# Fitting a helical minibinder to a YbaK domain

The site on this target, a YbaK/aminoacyl-tRNA synthetase-associated domain-containing protein from Thermoprotei, mixes acidic and basic side chains with small nonpolar patches. A binder has to cover those patches while accommodating charges of both signs, and a side chain that attracts one neighbour may repel the next.

All structures and outcomes here are computed predictions, with no experiment behind them.

Target sequence: MMKVWREVVEDVNVEVLEFDDTVETVEKASRLSGYPPQMIIKTLLTRSDDNEYMIFIVRGDRRIDHGKVEKYFKKKIFLAKPDEVKRFLGADVGAVTPLSSKIKTLKIIVDPMILEHEYIICGGGSLNRLYKIKTTDLIKYLNPQIIDLFK

Starting minibinder, 91 residues: NRLVEKYQRQIAELERAYDRKAADLVKERRIVKARVRELEDIARREGPEVRARELAEWQARLRALNNAAQDLYDGYYQIYRELKSKERAAA

The predicted pose of the binder on its target:
Amino acid sequence: MMKVWREVVEDVNVEVLEFDDTVETVEKASRLSGYPPQMIIKTLLTRSDDNEYMIFIVRGDRRIDHGKVEKYFKKKIFLAKPDEVKRFLGADVGAVTPLSSKIKTLKIIVDPMILEHEYIICGGGSLNRLYKIKTTDLIKYLNPQIIDLFK
Amino acid sequence: NRLVEKYQRQIAELERAYDRKAADLVKERRIVKARVRELEDIARREGPEVRARELAEWQARLRALNNAAQDLYDGYYQIYRELKSKERAAA
């Protein structure tokens, strides 16, 4: 069903959750792990209309607010297509983990609402894995901008 | 493998359909945003109450287009994942 153990990933302590099935959506991750969508994060690659790529870390029950983004950055953004995600991040979309040196090369915007929880659940680098990680450890790792551009 | 090729073709067609619909939304959004900007200019020059109802209506249309773009992507991505899962199983 679910296997749980500890690892160090990118010098960050994580609890690995491994499943017999894929956990590539917030809905499946929540259902199979038992954690609510509010504790699960999405890692989204975006492209702006001037071809800048950015990462948005979004709480699982929320969405990027494109109006807020446009007011803040003065440009439109689009969710990257799966082939762009593979090219830039080296992973299939459902397997993206925020604990990635490739992600750290991009501008990163984090949903302040993820800070409500001491721990969060994120992608675990494969279609059947998640990481449970202390929220402050993720923030230290990413060194992001924390700005409410979400809804 | 015939099944793998079938799913790859379906993914390609899905992406083309998404690209067409996304492009249509971009065109409509450009028009609506231009109208919003025009009404915002009027509000700055002549006062916020002059065309307030019309501005609010066009702003709502812009928000609806932004939501539609997100929904279009989400629908595209859901089907994409289903087809990729089938492709992997057939390989």

The binder meets the target with two helices. Each round makes one swap in the incumbent, the best design so far, and the swap carries forward only if it improves the prediction.

## Helix 1 and the target's Glu70 to Lys81 stretch

Round 1 tries V26E, and predicted affinity rises sharply. The binder's Val26 only grazes target Lys76 and Phe78, whereas Glu26 rests against the Phe78 ring on a target strand. Its longer chain probably supplies the reach, with a charged tip that can stay hydrated. Glu26 joins the incumbent.

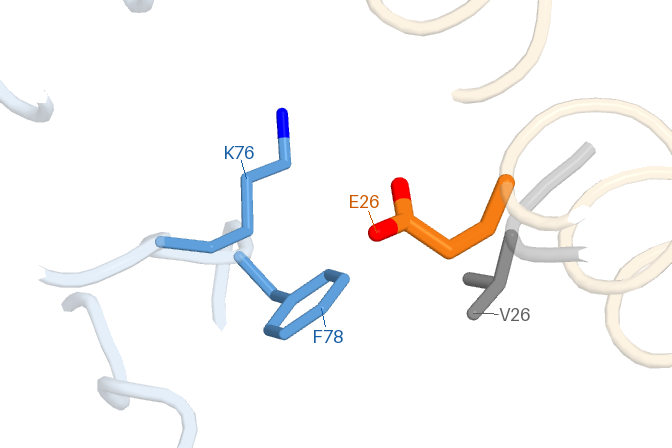
V26E beside target Lys76 and Phe78, with the old side chain gray, the new one orange and target residues blue. Each close-up shows one of several predicted models, with close polar atoms joined by dashes; the text follows the consensus of the predictions, so the two can differ.

In round 2, R29W is predicted to be deleterious. The binder's Arg29 forms a salt bridge with target Glu70 and lies against Lys76 despite their shared charge. Tryptophan touches both and hydrogen-bonds to Glu70, but cannot pair charges, and binder Lys33 loses its own bridge to Glu70. New contacts from binder Asn66 to target His66 and Lys76 apparently do not compensate, so Arg29 stays.

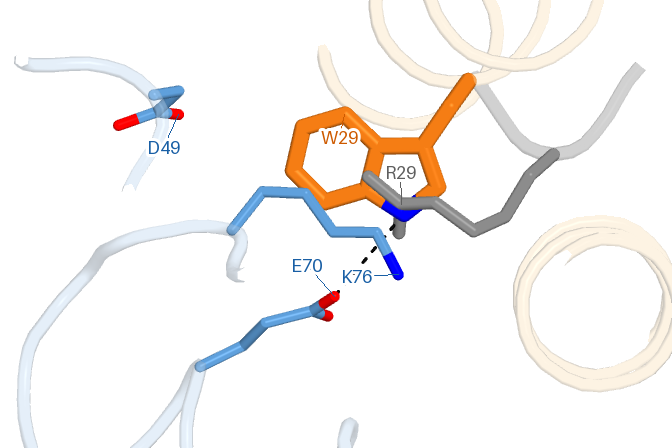
R29W with target Asp49, Glu70 and Lys76.

E26Y, in round 3, comes out far behind in the prediction. Where Glu26 lay against target Phe78, the tyrosine variant yields no reliable binding arrangement. Pairing aromatic rings can look attractive, but this spot may lack room for a rigid, bulky side chain.

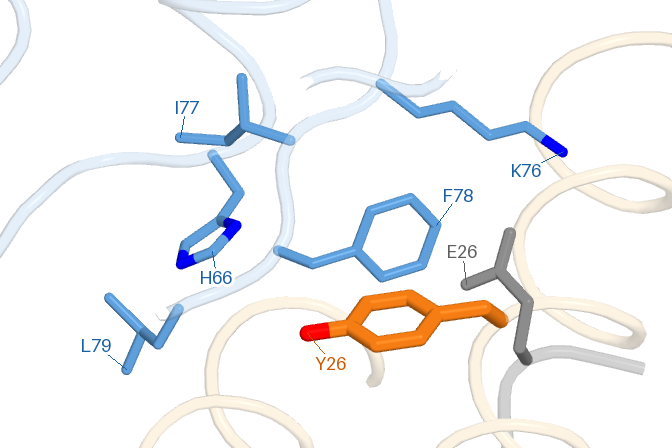
E26Y among target His66, Lys76, Ile77, Phe78 and Leu79.

Round 4 tests D19E, and predicted affinity falls steeply. The binder's Asp19 makes a salt bridge with target Lys81, while the glutamate variant cannot be placed on the target with confidence. The charge is unchanged, which suggests that side-chain length matters here.

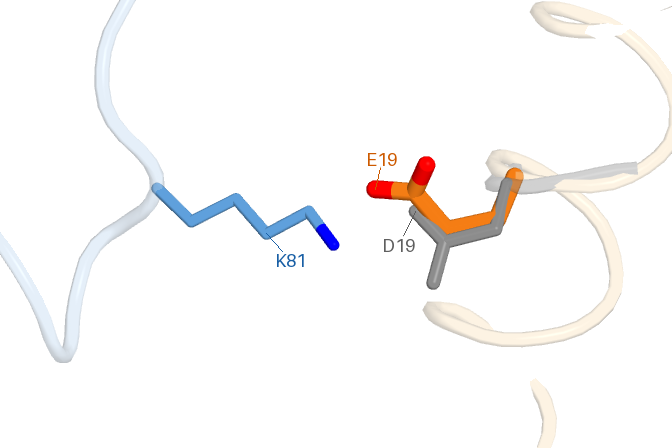
D19E near target Lys81, with the variant laid onto the earlier design's pose.

The swap in round 5, E15D, is predicted to be beneficial. The binder's Glu15 bridges to target Lys81 but also approaches the negative Asp83. The shorter aspartate still touches Lys81, giving up both the bridge and the close approach. Relief from repulsion may outweigh the lost pairing, and Asp15 is carried forward.

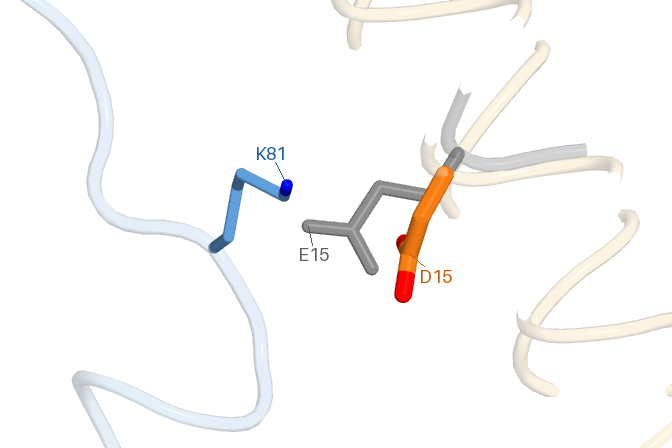
E15D beside target Lys81.

## Helix 2 and the target's loops

With R63E in round 6, predicted affinity rises. The binder's Arg63 has no lasting contact with the target, but Glu63 forms a salt bridge with target Lys151. That pairing seems to be worth the cost of sitting near another acid, target Asp65. The incumbent now holds V26E+E15D+R63E.

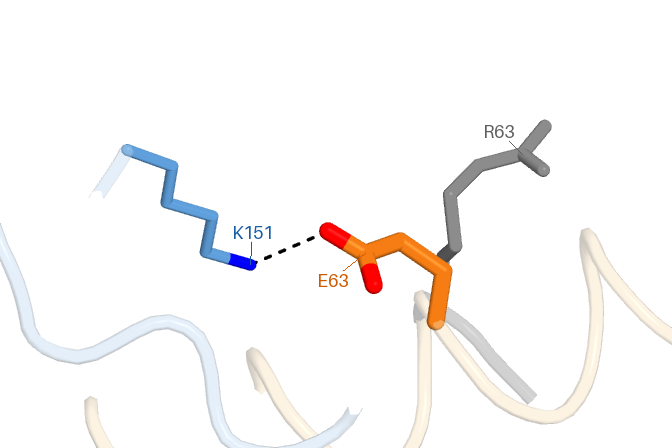
R63E beside target Lys151.

Round 7 brings R81N, which is predicted to be neutral. In this incumbent, binder Arg81 leans on target Glu24 without the salt bridge it has in the starting design. Asparagine keeps that contact, and binder Tyr77 gains a hydrogen bond to the Glu24 backbone. The positive charge looks dispensable, but with no overall gain the swap is not kept.

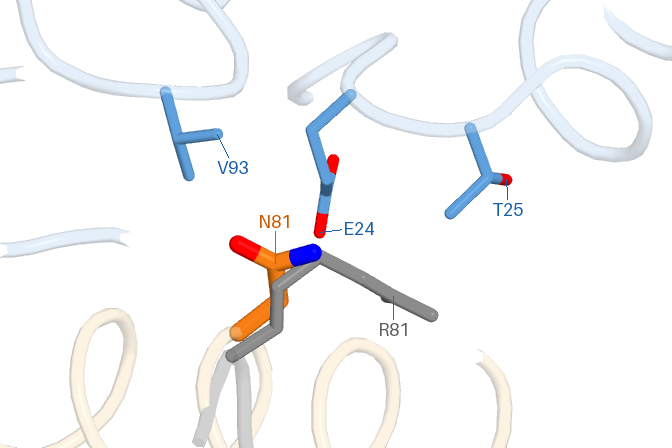
R81N with target Glu24, Thr25 and Val93.

## The flanks of the interface

Y18H comes out behind in the prediction for round 8. On helix 1, Tyr18 lies against target Lys81, whereas the smaller histidine finds no stable partner. Binder Glu26 also loses touch with target Phe78, although binder Gln70 gains contacts with target His66 and the Ile64 backbone. The larger ring is probably the better cover for the lysine's hydrocarbon stem.

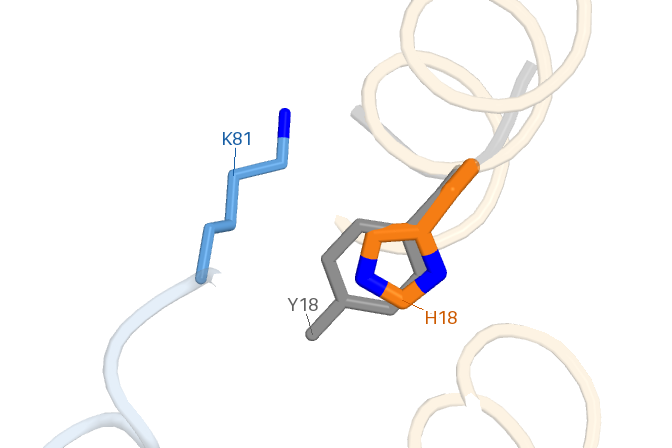
Y18H beside target Lys81.

Round 9 tries R88L, and predicted affinity falls. On helix 2, Arg88 only brushes target Glu24 and Leu127, and leucine keeps no regular contact at all. Even a lightly engaged arginine may help through its reach and its attraction to a nearby acid.

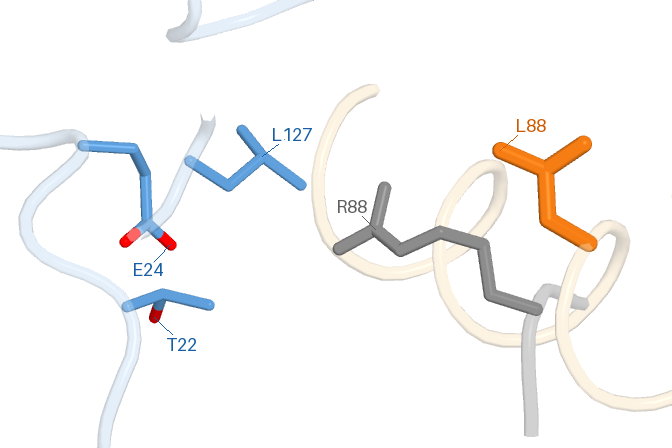
R88L with target Thr22, Glu24 and Leu127.

Round 10 repeats R29W on the current incumbent, where it is predicted to be neutral. Tryptophan again replaces the salt bridge with packing against target Glu70 and Lys76. This time binder Lys33 loses nothing, which may explain the milder result. The same swap can fare differently in different backgrounds, but it helps in neither, and Arg29 remains.

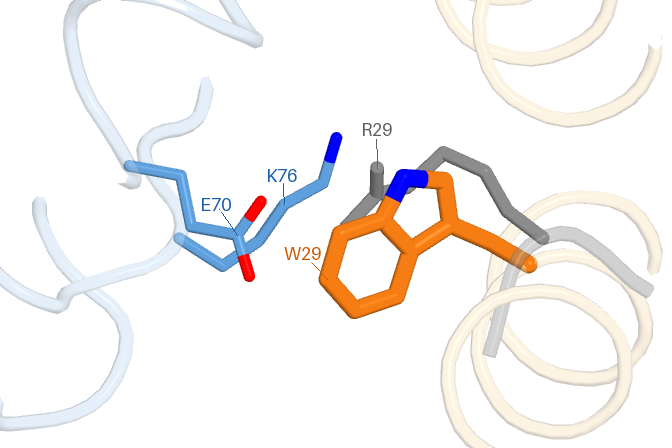
R29W beside target Glu70 and Lys76.

## Around target Lys81 and Pro82

In round 11, Y76I is predicted to be strongly deleterious. Tyr76, on binder helix 2, covers both target Lys81 and Pro82, and with isoleucine no dependable complex emerges. A short, branched side chain probably cannot replace the broad face of the ring.

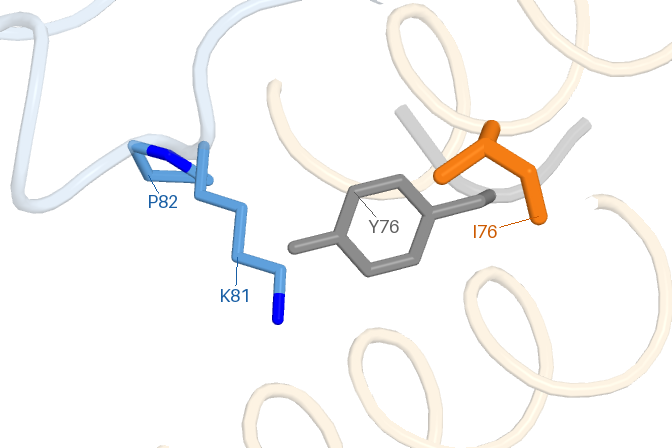
Y76I beside target Lys81 and Pro82.

Round 12 makes the swap D15Q, and predicted affinity falls a long way. Binder Asp15 now only skims target Lys81, yet the glutamine variant has no convincing bound pose. So faint a contact does not explain the loss. Since both acids support a complex, the position may need negative charge near Lys81, best carried on a short chain.

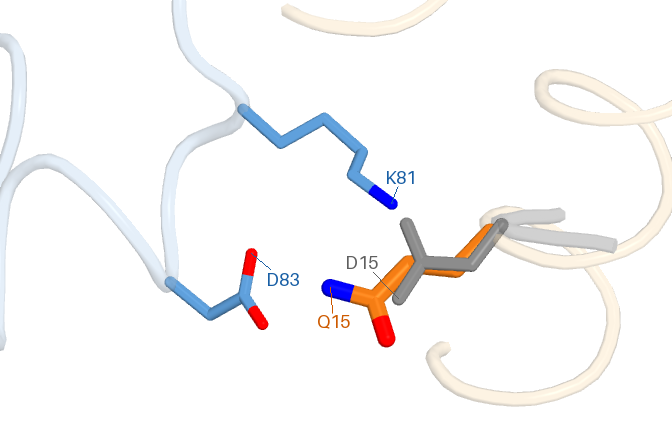
D15Q with target Lys81 and Asp83.

Y80F, in round 13, comes out behind in the prediction. Either ring on helix 2 sits against target Pro82, and binder Arg81 even gains a contact with target Val93. The contacts leave the loss unexplained, though the comparison suggests that the tyrosine hydroxyl contributes.

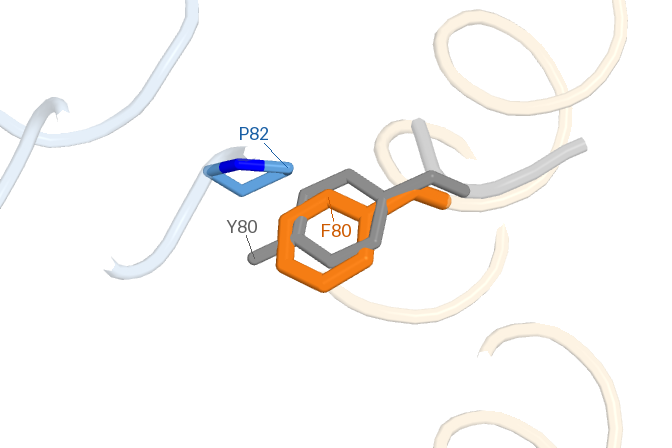
Y80F beside target Pro82.

Round 14 tests Y76W, which is predicted to be highly deleterious. Tryptophan still covers target Lys81 and Pro82, but binder Glu26 parts from target Phe78, and binder Tyr73 no longer packs against target Ala80. The larger ring may shift the binder enough to loosen both helices. Together with the isoleucine result, this points to a close fit for tyrosine.

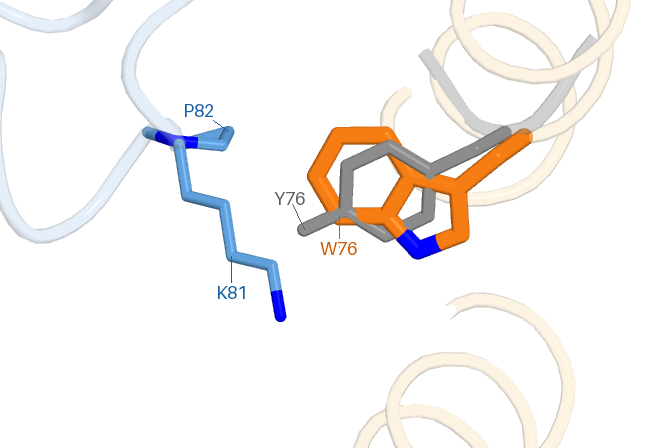
Y76W beside target Lys81 and Pro82.

## The target's Phe78 strand and Glu24 loop

With E26A in round 15, predicted affinity falls. Alanine loses the contact that binder Glu26 makes with target Phe78 and finds no other. Alanine and valine appear too short and tyrosine too bulky, although these variants do not separate glutamate's shape from its charge.

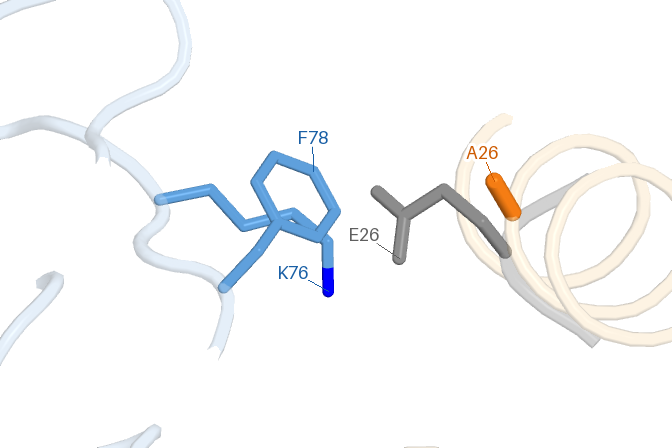
E26A with target Lys76 and Phe78.

In round 16, R81L comes out ahead in the prediction. Leucine on helix 2 rests against target Glu24 as arginine does, and binder Gln70 gains a hydrogen bond to target His66. Asparagine also touches Glu24 without a predicted benefit, so leucine's advantage may lie in its nonpolar surface or its good fit to a helix. Leu81 is kept.

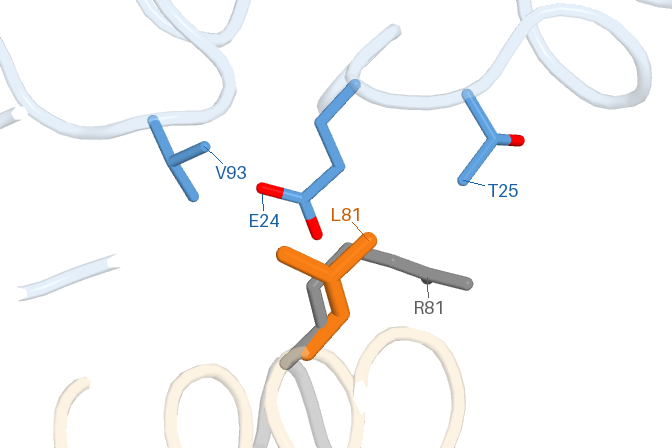
R81L with target Glu24, Thr25 and Val93.

## The whole interface

The best design carries E15D+V26E+R63E+R81L. It comes out far ahead of the start in the prediction, and its interface is modelled with confidence.

Final sequence: NRLVEKYQRQIAELDRAYDRKAADLEKERRIVKARVRELEDIARREGPEVRARELAEWQARLEALNNAAQDLYDGYYQIYLELKSKERAAA

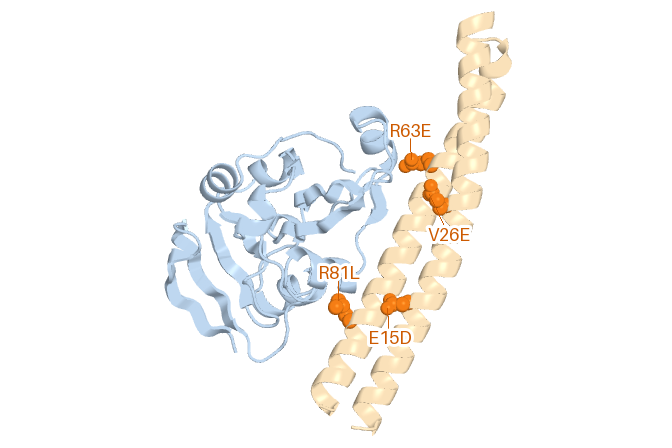
The final complex, with the target pale blue, the binder pale orange and side chains that differ from the start as orange spheres.

The predictions favor a binder that lays tyrosines over the target's hydrocarbon surfaces: Tyr18 on target Lys81, Tyr76 across Lys81 and Pro82, and Tyr80 on Pro82. Binder Tyr73 and Tyr77 extend this cover to target Leu79, Ala80 and Val93, though neither is varied here.

Around the rings, they favor matched charges of the right length. Binder Asp19 pairs with target Lys81, binder Arg29 and Lys33 with target Glu70, binder Glu63 with target Lys151, and binder Arg88 with target Glu24. The binder's untested Asp71 and Asp74 bridge to target Arg63. Elsewhere on the binder, the preferred choices are a short acid at 15, a glutamate at 26 that reaches target Phe78, and a leucine at 81.

The changes to avoid, according to the predictions, are a bulky ring or a small side chain at 26, a longer acid at 19, glutamine at 15, leucine at 88, and replacements for the tyrosines at 18, 76 and 80, even ones that look conservative.